The target was a bacterial TfoX N-terminal domain-containing protein, with this sequence: MTGSTDGTYAASLARFEALVASTPGVERKGATMPYTSLHGHMFSFLTKEGTLALRLPAGTREAFLTKYKTRLCEQHGHVMVEYVVVPSAILARPAALRPYFEASVAYVRSLPPKATTRPAKKTAAKKTAAKKTAAKKTAAKKTAAKKTTAKKR

The starting binder was a helical miniprotein of 78 residues: SFYEKVGNFPFEELVKLPKKLIREKSKKLGISEELFEKIIKSIDLEFFRNFLEFSGPPPEEKYEYISRMVDSHISLFQ

In silico complex, binder last:
Amino acid sequence: MTGSTDGTYAASLARFEALVASTPGVERKGATMPYTSLHGHMFSFLTKEGTLALRLPAGTREAFLTKYKTRLCEQHGHVMVEYVVVPSAILARPAALRPYFEASVAYVRSLPPKATTRPAKKTAAKKTAAKKTAAKKTAAKKTAAKKTTAKKR
Amino acid sequence: SFYEKVGNFPFEELVKLPKKLIREKSKKLGISEELFEKIIKSIDLEFFRNFLEFSGPPPEEKYEYISRMVDSHISLFQ
Repeated sequence: MTGSTDGTYAASLARFEALVASTPGVERKGATMPYTSLHGHMFSFLTKEGTLALRLPAGTREAFLTKYKTRLCEQHGHVMVEYVVVPSAILARPAALRPYFEASVAYVRSLPPKATTRPAKKTAAKKTAAKKTAAKKTAAKKTAAKKTTAKKR
Repeated sequence: SFYEKVGNFPFEELVKLPKKLIREKSKKLGISEELFEKIIKSIDLEFFRNFLEFSGPPPEEKYEYISRMVDSHISLFQ
């Protein structure tokens, strides 16, 4: 037996899957990058290095960063807003992590549902500004007639 | 903003990467453009959209940002 099992990707994946399996209403998704989402809002994922990133609301996020002396997640040279890096030692302690994972779940449940597929063309946003998107002005006003623009508004 | 537009990127445009990106990445990897496109189509769309939405400000050039994301995804196949 070795301590490297605790630091390996396989160990991190197993811990993530156990955390998700013990959380009612949440399923682990992702064929290549494991993640969780609710109603289209992703809130956790495991990096290729085995690091758990967890989306938290602002106050809880700051408390987590301070308490565990960690940082916001960065991927591809950019900060992933709202996502904290969960240190591997904390991923190994489900009792410590559980309240934060549950806060993340509650947070994304409080958000308006998102489409899990392509944006509706209605959005209008897409073919149009909803209204007066200047971008439509230069490119293609006939596609603006797609009722677009800011549908996500 | 670029961030908002990328977050709402239509599925059809996600799987239809710029030809320049396809040629450059497939050539660098030593695989056919067809195989490269097959690999990219395996990206989970929900993950990709959410990931782009929360990556912070994208680089000023969309191509370079997408290029790094593609590299990261391909490394997971290897």

The site on the target combined strands, bearing Tyr35, Met42, Phe45 and Tyr83, with loops, bearing Thr32, Met33, Lys48, His76, His78 and Lys114. Every structure and outcome below came from computer modelling, and none was checked by experiment. Each round swapped binder residues in the template, the best design so far, which changed only when a variant beat it.

Round 1 changed phenylalanine 47 to isoleucine, phenylalanine 54 to aspartate, proline 59 to isoleucine and arginine 68 to glutamate. These had no reliable contacts, since the starting binder could not be placed with confidence. All told, the variant was predicted to bind more weakly. It could not be placed either, leaving the loss unexplained.

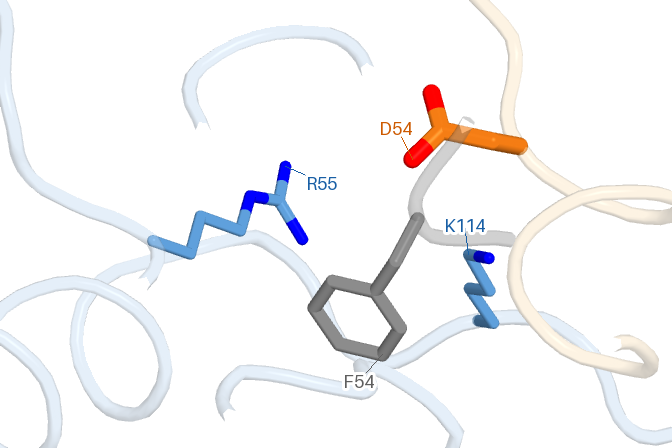
Phenylalanine 54 to aspartate near target Arg55 and Lys114, with the old side chain gray, the new one orange and the target blue. Throughout, dashed lines are the polar contacts of just the one model drawn; a bond that most other predictions lack is treated as absent in the text.

Round 2 changed serine 42 to aspartate in helix 2, again with no known contacts. Modelled binding was far stronger, and the variant became the template. The binder now had a credible pose, with Asp42 hydrogen-bonded to the side chain and backbone of target Thr32. The carboxylate, a good acceptor, may have helped anchor it to this loop.

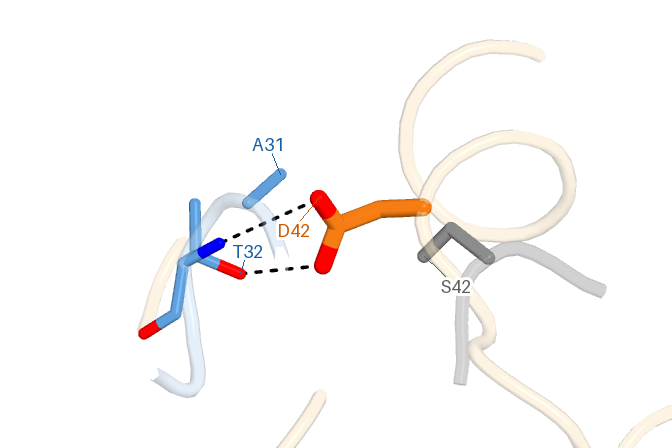
Serine 42 to aspartate beside target Ala31 and Thr32.

Round 3 changed tyrosine 65 to phenylalanine in helix 4, where the ring lay against target His76 and His78. The predicted effect was roughly neutral. Although the pose shifted, phenylalanine met the same histidines, suggesting that the hydroxyl was dispensable.

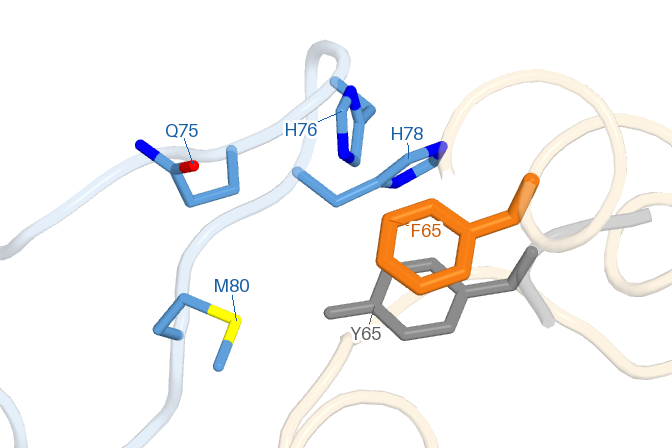
Tyrosine 65 to phenylalanine near target His76 and His78.

Round 4 changed serine 55 to valine in helix 3. The serine only grazed target Val79 and Met80. Overall, the variant was expected to bind far more weakly, and it had no dependable pose. Valine branches close to the backbone and may have crowded the interface or strained the helix.

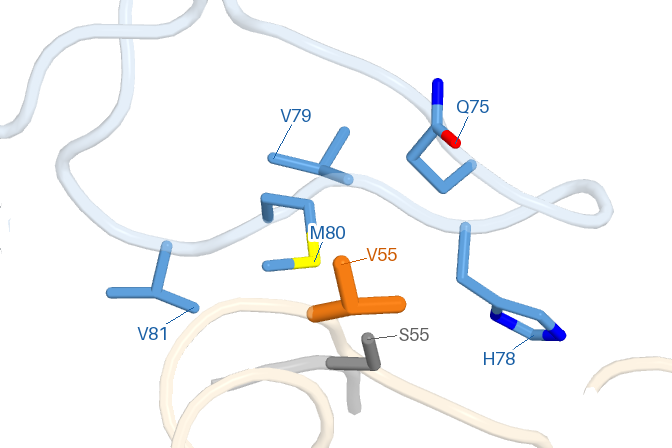
Serine 55 to valine near target Val79 and Met80.

Round 5 changed methionine 69 to aspartate in helix 4, where methionine rested against target His76. Computed binding fell far below the template's, and the binder could no longer be placed. A short, charged side chain was probably a poor substitute for a flexible, nonpolar one covering a ring.

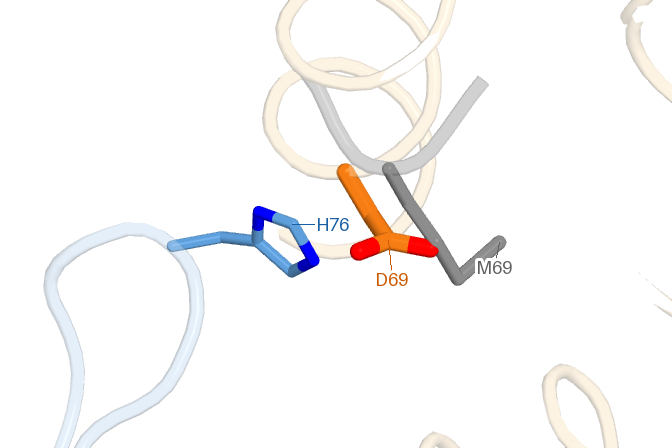
Methionine 69 to aspartate beside target His76.

Round 6 changed proline 57 to glutamate in the loop before helix 4. The proline leaned on target His78. The predicted effect was severely detrimental, and no reliable pose survived. Added length and charge may have suited this close contact badly.

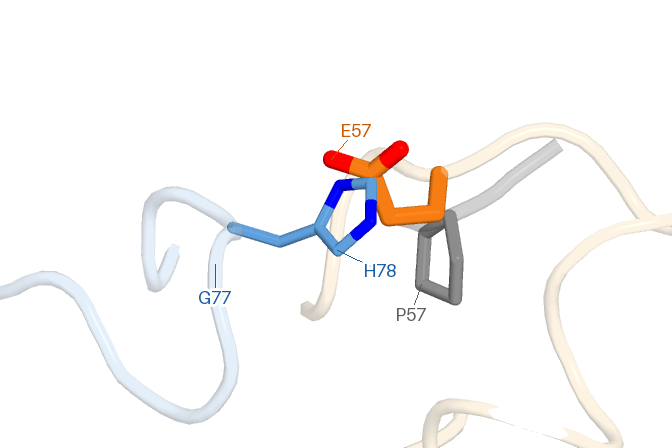
Proline 57 to glutamate near target Gly77 and His78.

Round 7 changed arginine 68 to tyrosine in helix 4. Arginine touched target His76 and hydrogen-bonded to its backbone. On balance, the variant was predicted to bind more weakly. Tyrosine kept the touch but lost the bond, and binder Asp42 left target Thr32 as the pose moved. Arginine's long, flexible donor probably reached the backbone better.

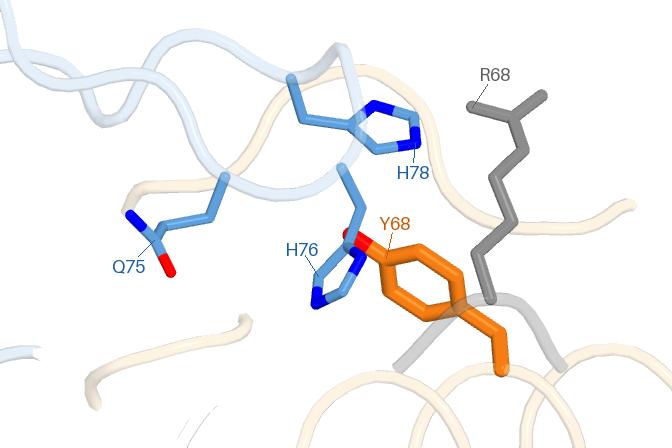
Arginine 68 to tyrosine near target Gln75, His76 and His78.

Round 8 changed phenylalanine 54 to asparagine in helix 3. The ring contacted target Arg55, Val81 and Tyr83, while its backbone hydrogen-bonded to that of Val81. The variant bound far more strongly in the model and became the template. Asn54 bonded to the backbone of target Gly40, and binder Lys41 and Asp42 gained backbone bonds to target Thr32. The smaller, polar residue may have let the whole binder settle more favorably.

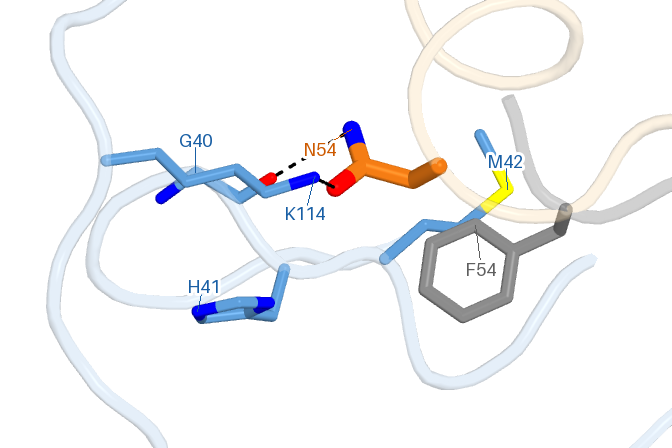
Phenylalanine 54 to asparagine near target Gly40, Met42 and Lys114.

Round 9 changed proline 57 to alanine, at the loop contact with target His78. The effect on computed binding was about neutral. Alanine kept that contact in a shifted pose. Given the glutamate result, a compact, nonpolar side chain seemed more important than proline's rigidity.

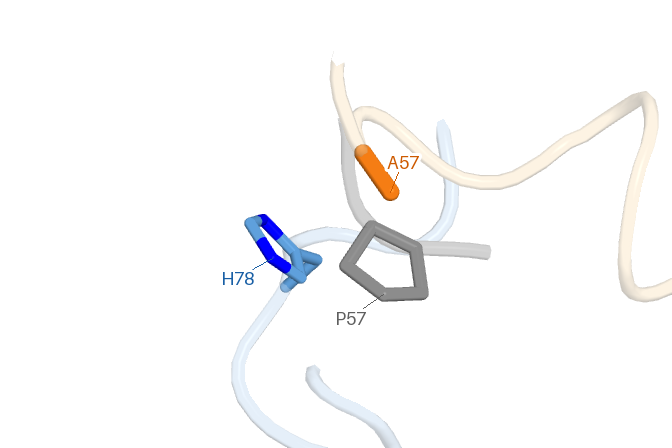
Proline 57 to alanine beside target His78.

Round 10 changed arginine 68 to asparagine, at the residue bonded to the backbone of target His76. All told, predicted binding was weaker. Asparagine still touched His76 but, like tyrosine, lost the bond while the pose shifted. It was probably too short to replace arginine as a donor.

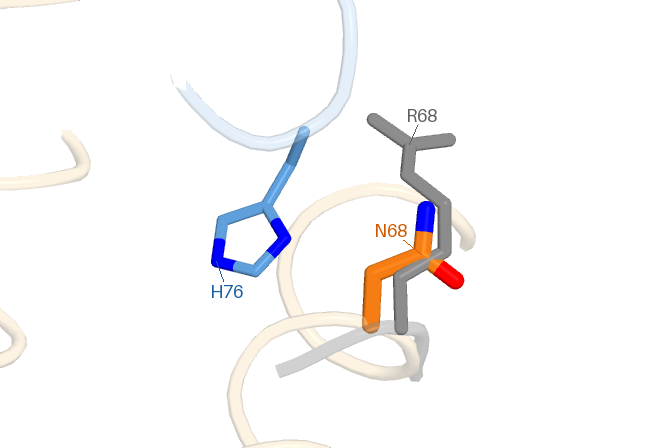
Arginine 68 to asparagine beside target His76.

Round 11 changed aspartate 44 to glutamine, along with phenylalanine 47 to arginine, serine 55 to arginine and histidine 73 to arginine. Asp44 bonded to the target backbone from Ala31 to Met33, and Phe47 nestled among target Met33, Tyr35, Met42 and Phe45. Ser55 bonded to target Tyr83, while His73 brushed target Lys48 and His76. The variant was expected to bind far less strongly than the template and had no credible pose. Putting charge into Phe47's hydrophobic patch was a plausible cause, though no swap was isolated.

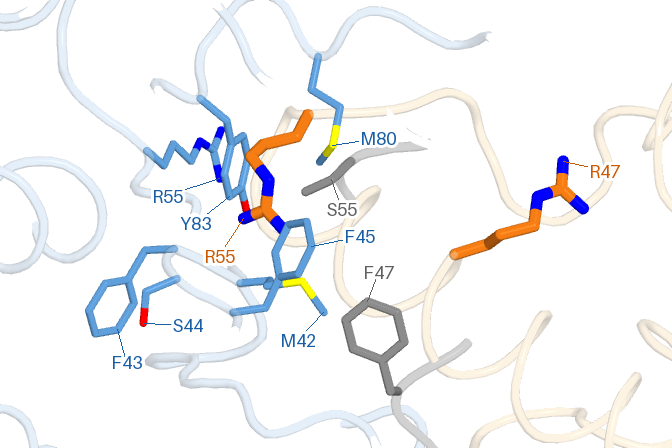
Serine 55 to arginine and phenylalanine 47 to arginine near target Met42, Phe45 and Tyr83.

Round 12 changed aspartate 42 to asparagine. In this template, Asp42 bonded through its backbone to target Thr32 and Lys48 and formed a salt bridge with Lys48. The modelled effect was strongly detrimental. Asn42 kept the backbone bonds, but the salt bridge became an ordinary hydrogen bond, and binder Ser55 lost its bond to target Tyr83. This particular pose may have depended on the charge pair.

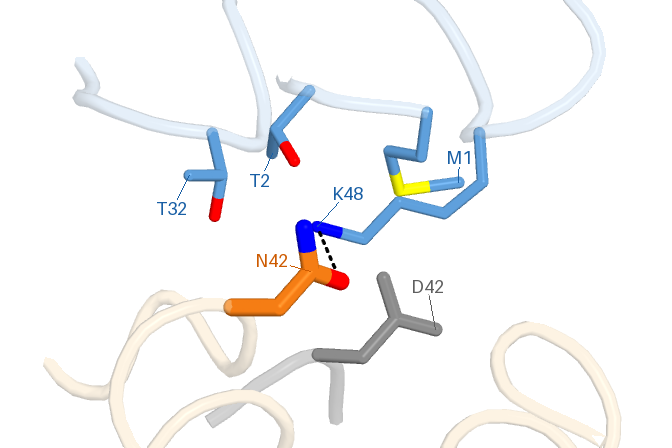
Aspartate 42 to asparagine near target Thr32 and Lys48.

Round 13 changed lysine 16 to glutamate, phenylalanine 51 to methionine, glycine 56 to serine and histidine 73 to phenylalanine. Lys16, in helix 1, had no lasting target contact, while Phe51 lay against target Met42 and Met80. Gly56 skimmed target His78, and His73 skimmed target Lys48 and His76. Taken together, the swaps were predicted to strengthen binding, and all were carried into the template. In the shifted pose, Met51 met target Phe45, Gln75 and Met80, and Phe73 covered target Thr32, while Glu16 and Ser56 had no stable partners. Better nonpolar fit may have helped, but no single swap could be credited.

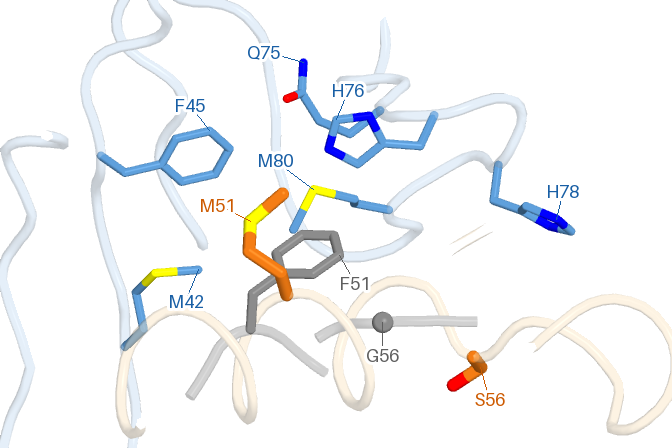
Phenylalanine 51 to methionine and glycine 56 to serine near target Phe45, His78 and Met80.

Round 14 changed aspartate 44 to phenylalanine, phenylalanine 47 to tyrosine, arginine 49 to glutamine and proline 57 to leucine. On the target, Asp44 now bonded to Tyr35, Phe47 filled the hydrophobic patch, Arg49 bonded to the Gly40 backbone and touched Lys114, and Pro57 met His78. Computed binding was far weaker than the template's. Those hydrogen bonds disappeared and Tyr47 missed target Phe45, although Leu57 still reached target His78. Any of these losses might have contributed.

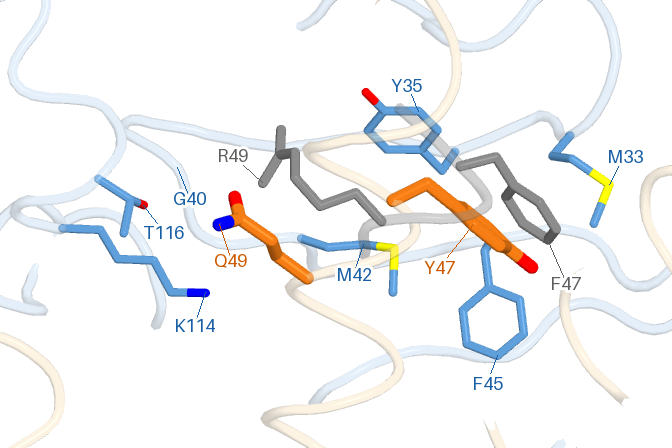
Phenylalanine 47 to tyrosine and arginine 49 to glutamine near target Tyr35, Gly40, Phe45 and Lys114.

Round 15 changed glutamate 61 to glutamine in helix 4, where glutamate touched and hydrogen-bonded to target His78. The predicted effect was essentially neutral. Glutamine preserved both interactions, so the negative charge appeared unnecessary.

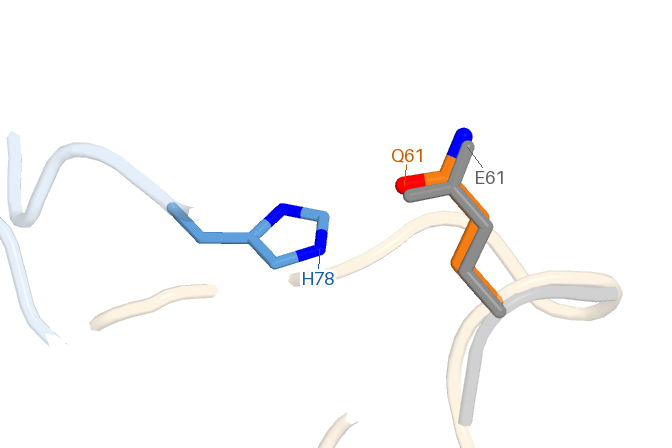
Glutamate 61 to glutamine beside target His78.

Round 16 changed asparagine 50 to threonine in helix 3. Asparagine bonded to the backbone of target Gly40 and Met42 and rested on Met42. Overall, the variant was expected to bind about as well as the template. Threonine retained only the packing against Met42, suggesting that those bonds added little net benefit.

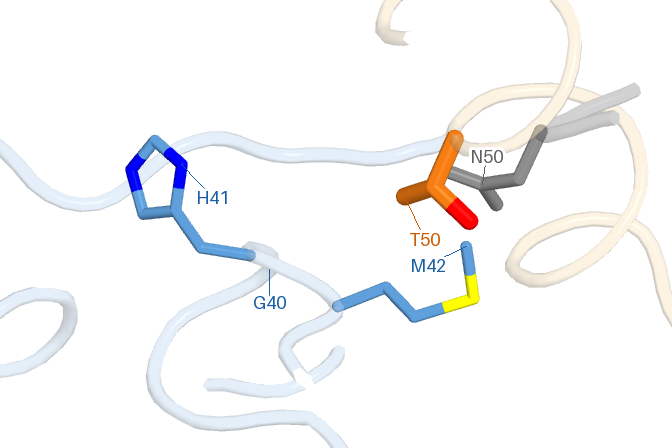
Asparagine 50 to threonine near target Gly40 and Met42.

Round 17 changed glutamate 46 to asparagine, arginine 49 to tryptophan, arginine 68 to tyrosine and leucine 76 to isoleucine. Glu46 formed a salt bridge with target Lys29 and bonded to target Tyr35 and Ser37, while Arg49 bonded to the target Gly40 backbone. Arg68 touched target His76, and Leu76 sat against target Thr32, Met33 and Lys48. Modelled binding dropped far below the template's. Tyr68 and Ile76 kept their neighbors, but Asn46 and Trp49 made only glancing contact. The lost polar network was a likely contributor, although the swaps could not be separated.

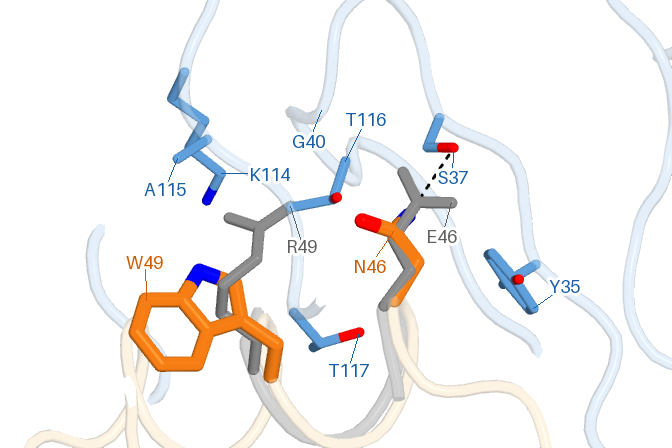
Glutamate 46 to asparagine and arginine 49 to tryptophan near target Tyr35, Ser37 and Lys114.

Round 18 changed aspartate 42 to glycine. Asp42 now bonded only to target Thr32. The effect on predicted binding was roughly neutral. Glycine scarcely reached Thr32, so the side chain that had mattered earlier seemed dispensable here, perhaps because this template no longer used the salt bridge to target Lys48.

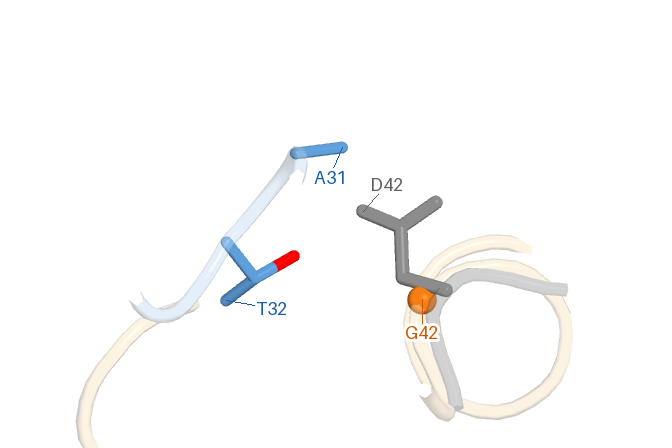
Aspartate 42 to glycine beside target Ala31 and Thr32.

Round 19 changed aspartate 42 to serine, asparagine 54 to aspartate, glutamate 61 to lysine and tyrosine 65 to phenylalanine. On the target, Asp42 bonded to Thr32, Asn54 now to Tyr83 and Glu61 to His78, while Tyr65 lay against His76 and His78. All told, the variant was predicted to bind about as strongly as the template. Asp54 and Phe65 preserved their contacts, whereas Ser42 and Lys61 lost their hydrogen bonds. These positions seemed tolerant, though opposing effects could have cancelled.

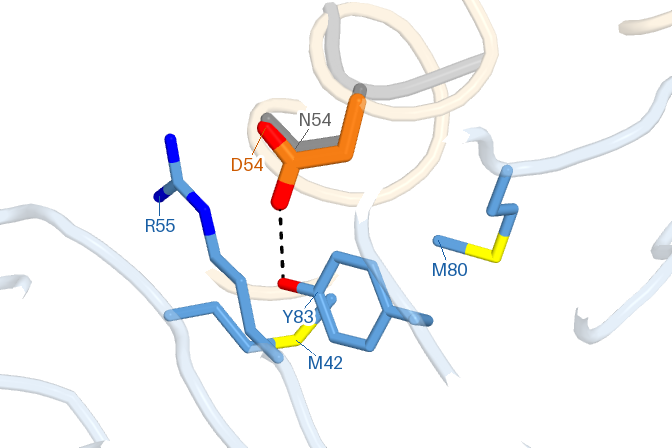
Asparagine 54 to aspartate near target Arg55, Met80 and Tyr83.

The best design was therefore the template from round 13, with a confidently modelled interface and far stronger predicted binding than the start. It carried Glu16, Asp42, Met51, Asn54, Ser56 and Phe73 in this sequence: SFYEKVGNFPFEELVELPKKLIREKSKKLGISEELFEKIIKDIDLEFFRNMLENSSPPPEEKYEYISRMVDSFISLFQ

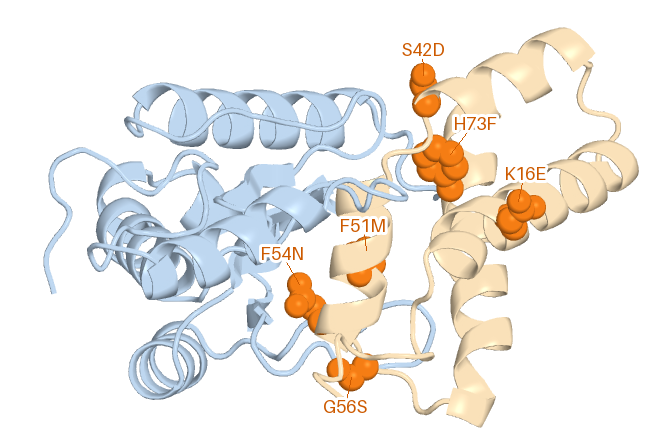
The final complex, with the target pale blue, the binder pale orange and the changed side chains as orange spheres.

For this target, the predictions favored a nonpolar center with polar partners around it. Binder Phe47 and Met51 covered the patch around target Met33, Met42, Phe45 and Met80, while Phe73 and Leu76 covered the target's Thr32 loop. Binder Asp44 and Glu46 supplied acceptors for target Tyr35, and Arg49 a donor for the Gly40 backbone. Support for these residues came from their contacts and from combined swaps.

Single swaps favored a small polar residue at binder position 54 and serine over valine at 55. Facing the target's His76 and His78 loop, they favored a compact nonpolar residue at 57, an aromatic ring with or without a hydroxyl at 65, arginine at 68 and methionine at 69. Positions 50 and 61 tolerated modest changes, and aspartate at 42 mattered in earlier templates but little in the final one. The predictions argued against acids at 57 or 69, against replacing Arg68, and against combinations that charged the hydrophobic center or stripped the polar partners from target Tyr35.